# Substitutions in a minibinder against an archaeal response regulator

The target is a response regulator transcription factor from Archaea.

Target sequence: MAKILTIDDEPGINDLLKIMLKKRGHETIQALSGEEGIEILKKEKVDLVLLDVMMFGIDGWETLRRIRENEATKDMPVIMVTVRGAEIDKEESFSKKADAHITKPIVMEQLLRTVDWVLKQAKRRSTA

Starting binder sequence: DPLRRRYRELTARFAEVLRRYAGTPAGNRALFRLAREIDDTHLSILYRELGIPPAEQERRRRQ

Structure prediction before any mutation:
Amino acid sequence: MAKILTIDDEPGINDLLKIMLKKRGHETIQALSGEEGIEILKKEKVDLVLLDVMMFGIDGWETLRRIRENEATKDMPVIMVTVRGAEIDKEESFSKKADAHITKPIVMEQLLRTVDWVLKQAKRRSTA
Amino acid sequence: DPLRRRYRELTARFAEVLRRYAGTPAGNRALFRLAREIDDTHLSILYRELGIPPAEQERRRRQ
């Protein structure tokens, strides 16, 4: 069981992610912007971030950059949620910074497997 | 599947506009509109996958 921050400026998507993640026993905290997500990371213990790319304000790539530049959050496990075709140039420059990528539309089984895999890899790093 | 086909069509158009017209006022306006259509279609796919009834779907969209 993990606490997962979902960052998406569409509340409906955040709500559906909560439903899916609860099926695997995970709890969620929701943010509607990159800025809000970063503030939550300062205040709450979070095990993994699901980060949407296409957001108003700062987008998901800029949000990821800020997470990685802050010493307190630089090692936070992050899964990017992207639209196919929108990630071509930015993914090549930033792909090494995210722990995994999921292409929309989200498939629940892929989401849950990817989350479990990323959490497992993060646990290995913390015990090595 | 018409819903997934619509999603693929929208994302392909989004990628085309991004590649050819990003940074222009008309291109940015088109990207904004396409992003909203993509999100709406994505919600519809997820509602179907999770078995959420139409009346509940409408309530969630208004929130």

Every structure and binding outcome here is a prediction drawn from a modeled interface, with nothing measured.

## 1. F14→Y + R36→K

Is F14→Y + R36→K in the binder harmful or helpful? Harmful, the prediction says. Position 14, in helix 1, gains a hydroxyl, while position 36, in helix 2, keeps its positive charge. Neither this mutant nor its parent, the starting design, can be placed reliably on the target, so contacts cannot explain the loss. Both substitutions are dropped.

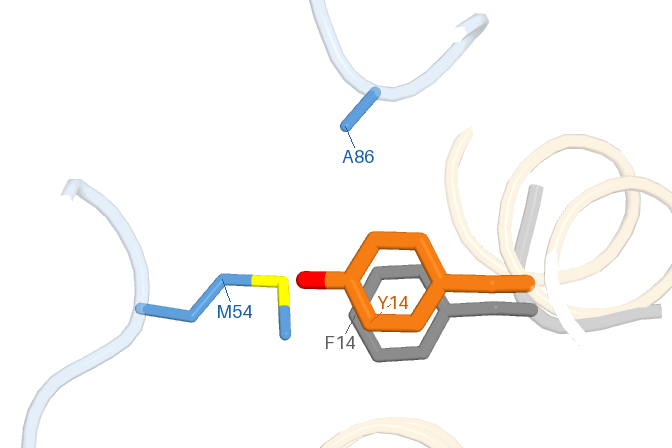
F14→Y near target M54 and A86, with the old side chain gray, the new one orange and target residues blue. Here and below, any dashes link polar atoms that lie close in one sampled model; only those that persist from model to model count as bonds in the text.

## 2. E49→D + Q63→N

How would you summarize the consequence of E49→D + Q63→N? Predicted binding is essentially unaltered. Each side chain loses a methylene but keeps its functional group, an acid in helix 2 and an amide at the binder's tail. Neither new residue touches the target consistently, which may be why the shortening matters little. The parent stays.

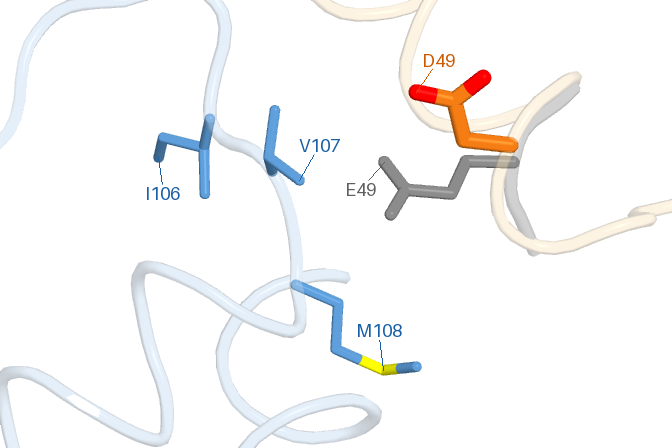
E49→D beside target I106, V107 and M108.

## 3. L46→E

What is your best estimate: does L46→E strengthen, weaken or preserve binding? It weakens it, by this computation. A hydrophobic side chain in helix 2 becomes an acid, which is generally costly to bury. With no dependable placement before or after, however, that is only a possible cause. We keep L46.

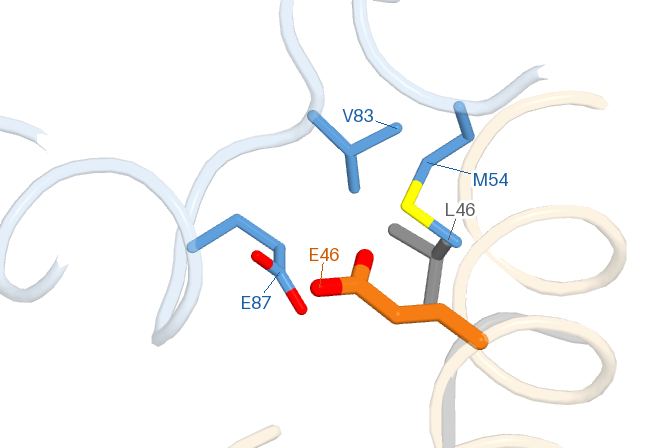
L46→E with target M54, V83 and E87, the old binder laid onto the new pose.

## 4. F32→H

Does F32→H improve recognition of the target? No, modeled recognition is about the same. The smaller, more polar ring in helix 2 rests against target F56. The parent's placement is too uncertain to tell us what phenylalanine does there, so we cannot compare their contacts. The substitution is not kept.

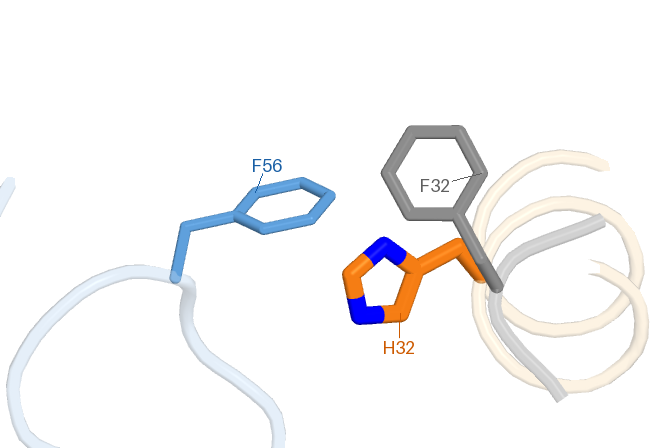
F32→H beside target F56.

## 5. R4→E

Would you expect the R4→E mutant to bind less or more avidly than the parent? About equally avidly, as predicted. This reverses a charge near the start of helix 1. Neither design settles convincingly on the target, so we learn little about that residue's surroundings, and R4 remains.

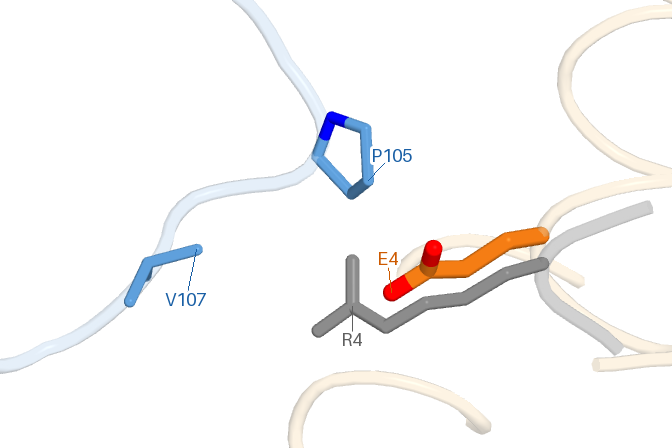
R4→E with target P105 and V107.

## 6. Y7→E + D39→P

How would you rate Y7→E + D39→P? Most likely harmful to binding, according to the model. Helix 1 trades an aromatic ring for an acid, and the middle of helix 2 receives a proline, which cannot donate a backbone hydrogen bond. Either could hurt, but there are no trustworthy contacts to consult and the effects cannot be separated. Neither goes forward.

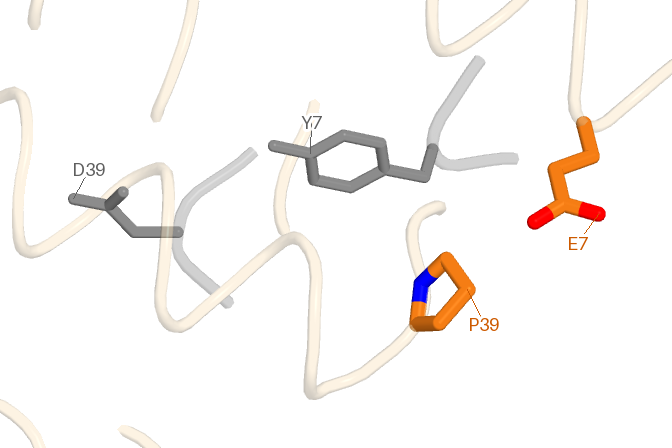
Y7→E + D39→P, the old binder laid onto the new pose, with no target residue near enough to draw.

## 7. L46→Y + R60→I

Does L46→Y + R60→I help or harm? It appears to harm predicted binding. Helix 2 gains a bulky aromatic side chain, and helix 3 loses a positive charge. The binder's position remains unresolved, leaving us no structural explanation and no way to divide the blame. The starting design is still the parent.

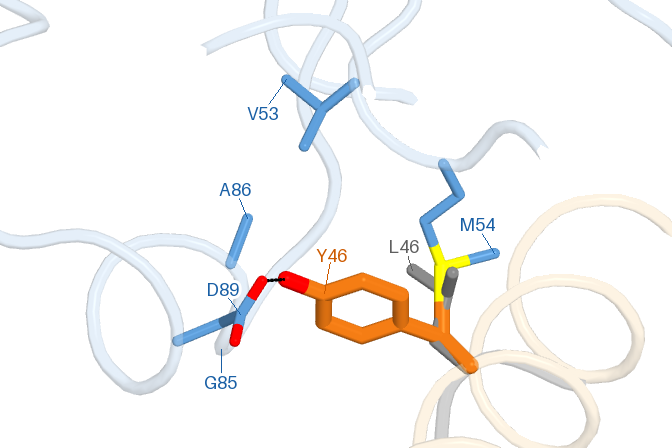
L46→Y with target V53, M54, G85, A86 and D89, the old binder laid onto the new pose.

## 8. L43→I

What, in brief, does L43→I do to binding? It enhances it, in the prediction. Where the parent has no reliable placement, the mutant sets I43, in helix 2, against target E10 in a loop and G12, I13 and L16 in the adjoining helix.

Isoleucine is the same size as leucine but branches closer to the backbone. A plausible inference is that this shape better suits the surface around target G12, which has no side chain to get in the way. This mutant becomes the parent.

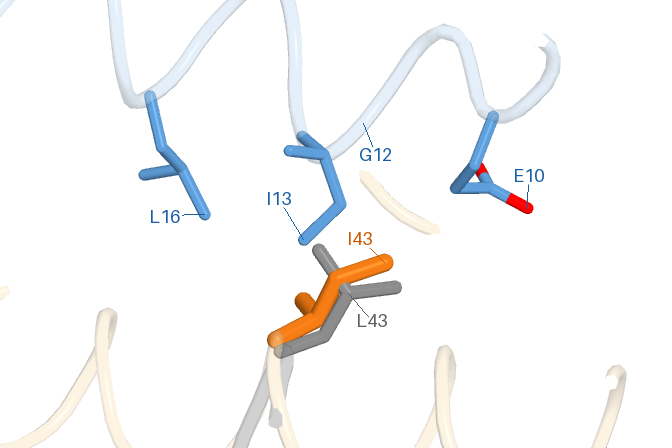
L43→I among target E10, G12, I13 and L16.

## 9. F14→Y

Would you estimate that F14→Y alone strengthens, weakens or preserves binding? It weakens it greatly, by the computed estimate. In the parent, F14 of helix 1 lies against target M54, whereas the tyrosine mutant has no dependable placement at all. The only addition is a hydroxyl, which may crowd this nonpolar contact or be buried without a hydrogen-bond partner. We keep F14.

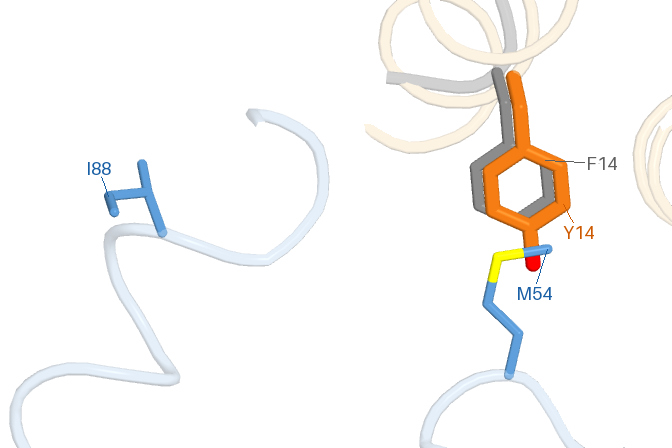
F14→Y near target M54 and I88.

## 10. F32→H

With I43 in place, does F32→H confer better recognition? No, predicted recognition is practically unaffected. Both rings meet target F56 from helix 2, suggesting that this contact tolerates some polarity. Elsewhere, binder L50 loses its contact with target L16 at no evident cost. The parent is unchanged.

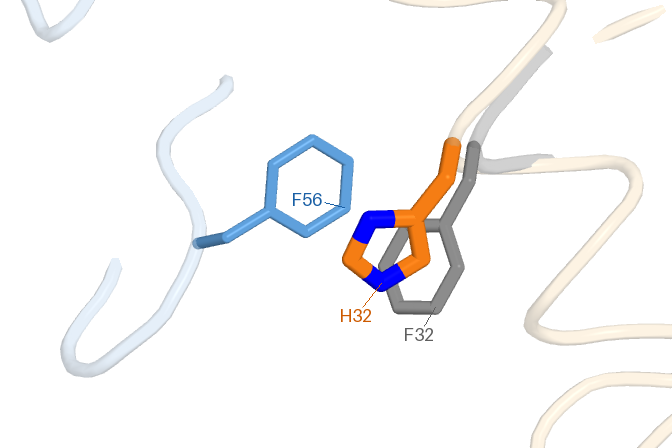
F32→H next to target F56.

## 11. L18→R

Can you tell me whether the L18→R mutant binds less or more avidly than the parent? Far more avidly, the model predicts. L18, in helix 1, makes no lasting contact with the target, but arginine forms a salt bridge with target E87. Its length and positive charge probably let it engage an acid that leucine cannot use. R18 joins I43 in the new parent.

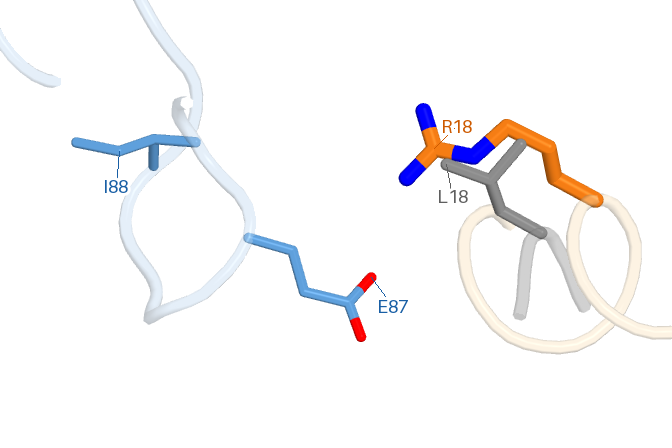
L18→R near target E87 and I88.

## 12. Y47→F

What rating would you give Y47→F? Most likely neutral for predicted binding. With or without its hydroxyl, this ring in helix 2 leans on target L16, so the ring seems to be what serves the contact. The mutant also loses the salt bridge between binder R60 and target D15, without a clear net penalty. Y47 stays.

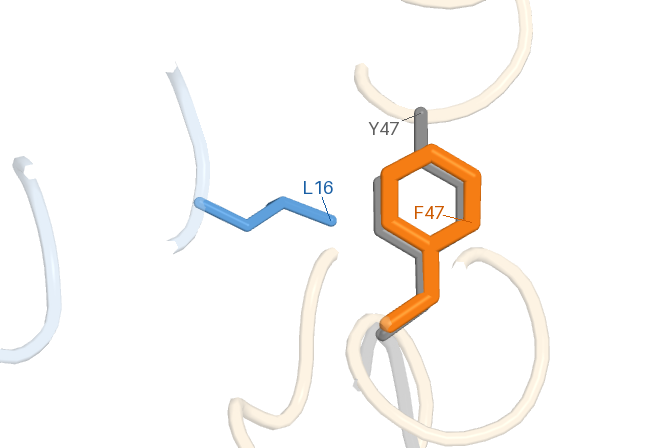
Y47→F beside target L16.

## 13. I45→K

Is I45→K helpful or harmful? Very harmful, going by the prediction. I45, in helix 2, sits against target P105, while lysine finds no steady partner. A flexible, charged side chain is presumably a poor match for proline's nonpolar ring.

The binder also shifts. Its T11 leaves target V83, its A35 leaves target F56, and its D39 moves away from the like charge of target D9. Binder Y7 gains a hydrogen bond to the backbone of target K104, binder F14 reaches target V83, and binder R18 pairs with target D89. New contacts, then, need not mean a better interface. We retain I45.

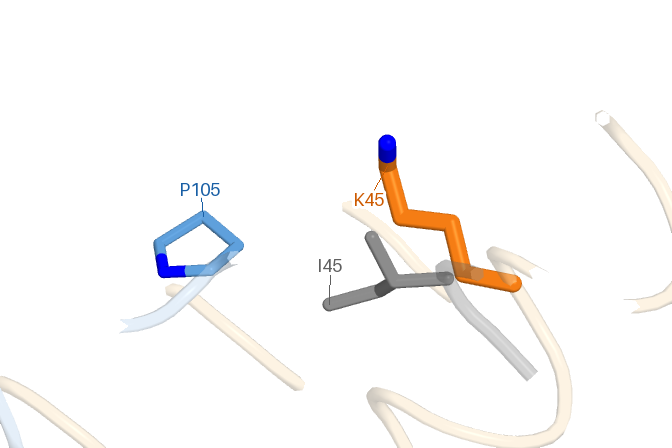
I45→K beside target P105.

## 14. Y7→F + F32→P

How would you sum up the effect of Y7→F + F32→P? Enhanced binding, as computed. Position 7, in helix 1, lies against target K104 and P105 both before and after losing its hydroxyl. In helix 2, proline only grazes target F56, where phenylalanine makes fuller contact.

These contacts do not explain the gain, and this mutant alone cannot credit either substitution. Both are carried into the new parent.

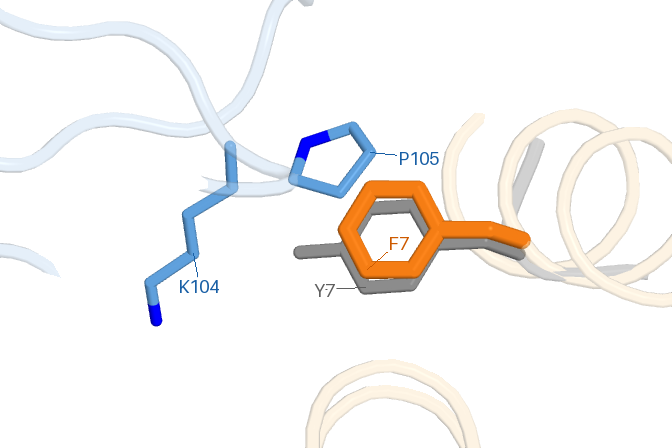
Y7→F beside target K104 and P105.

## 15. I43→E

What is your estimate for I43→E: stronger, weaker or preserved binding? Much weaker, by this prediction. Glutamate still touches target G12, I13 and L16 from helix 2, but isoleucine's packing against target E10 gives way to a close approach of negative charges. Repulsion, along with the cost of holding an acid against hydrophobic residues, probably accounts for the loss. I43 remains.

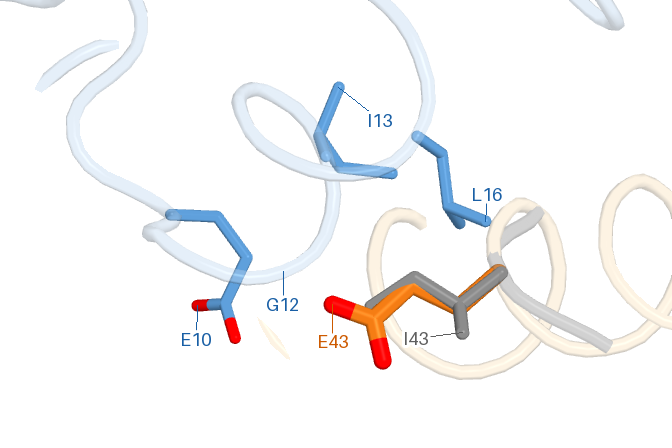
I43→E among target E10, G12, I13 and L16.

## 16. F7→Y

Does F7→Y bring improved recognition of the target? No, predicted recognition worsens. Restoring the hydroxyl in helix 1 while keeping P32 isolates position 7 and shows that phenylalanine is favored in this background. Both rings contact target K104 and P105, so the reason is unclear, though the hydroxyl may lose contact with water without adequate compensation. We keep F7.

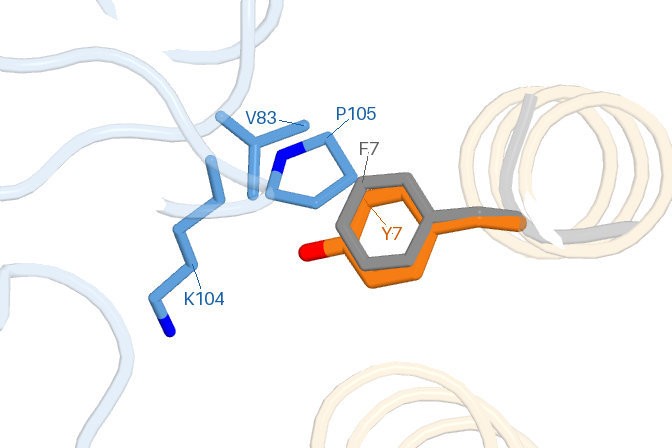
F7→Y with target V83, K104 and P105.

## The resulting design

The best design is mutant 14, which carries Y7→F + L18→R + F32→P + L43→I relative to the start. It is predicted to bind far better than the starting design, and its interface is modeled with confidence.

Final sequence: DPLRRRFRELTARFAEVRRRYAGTPAGNRALPRLAREIDDTHISILYRELGIPPAEQERRRRQ

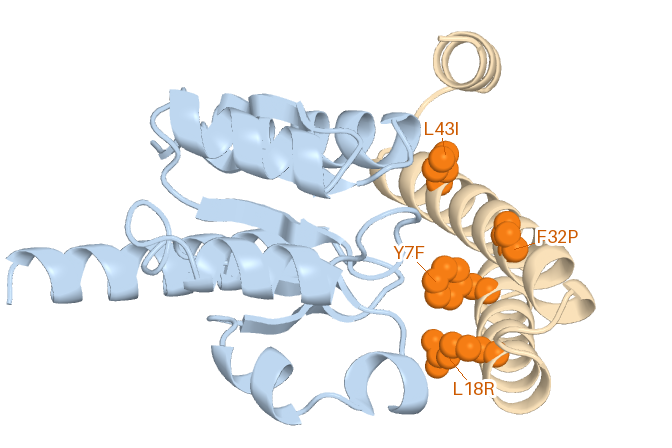
The whole final complex, with the target pale blue, the binder pale orange and side chains that differ from the start as orange spheres.

## What does this target want from a binder?

The predictions favor a largely hydrophobic face on binder helices 1 and 2. In helix 2, they prefer isoleucine at 43, against target E10, G12, I13 and L16, and at 45, against target P105. In helix 1, they prefer phenylalanine to tyrosine at both 7, against target K104 and P105, and 14, against target M54. Arginine is strongly favored over leucine at 18, although its salt bridge to target E87 is not among the final model's contacts.

Around these positions, binder L46, Y47 and L50 together cover a nonpolar patch of target L16, I19, M20, I106 and M108, with either tyrosine or phenylalanine acceptable at 47. Binder H42 and E49 hydrogen-bond to the target backbone at I106 and M108, respectively, and binder R60 pairs with target D15. The need for these polar contacts is not established, nor is any benefit from binder P32.

The predictions argue against an acid at binder position 43 or 46, lysine at 45, and ring hydroxyls at 7 and 14. Binder D39 and D40 still lie near the like charge of target E10, and whether relieving that would help remains open. Above all, the models favor well-fitted nonpolar side chains where the binder meets the target's hydrophobic surface.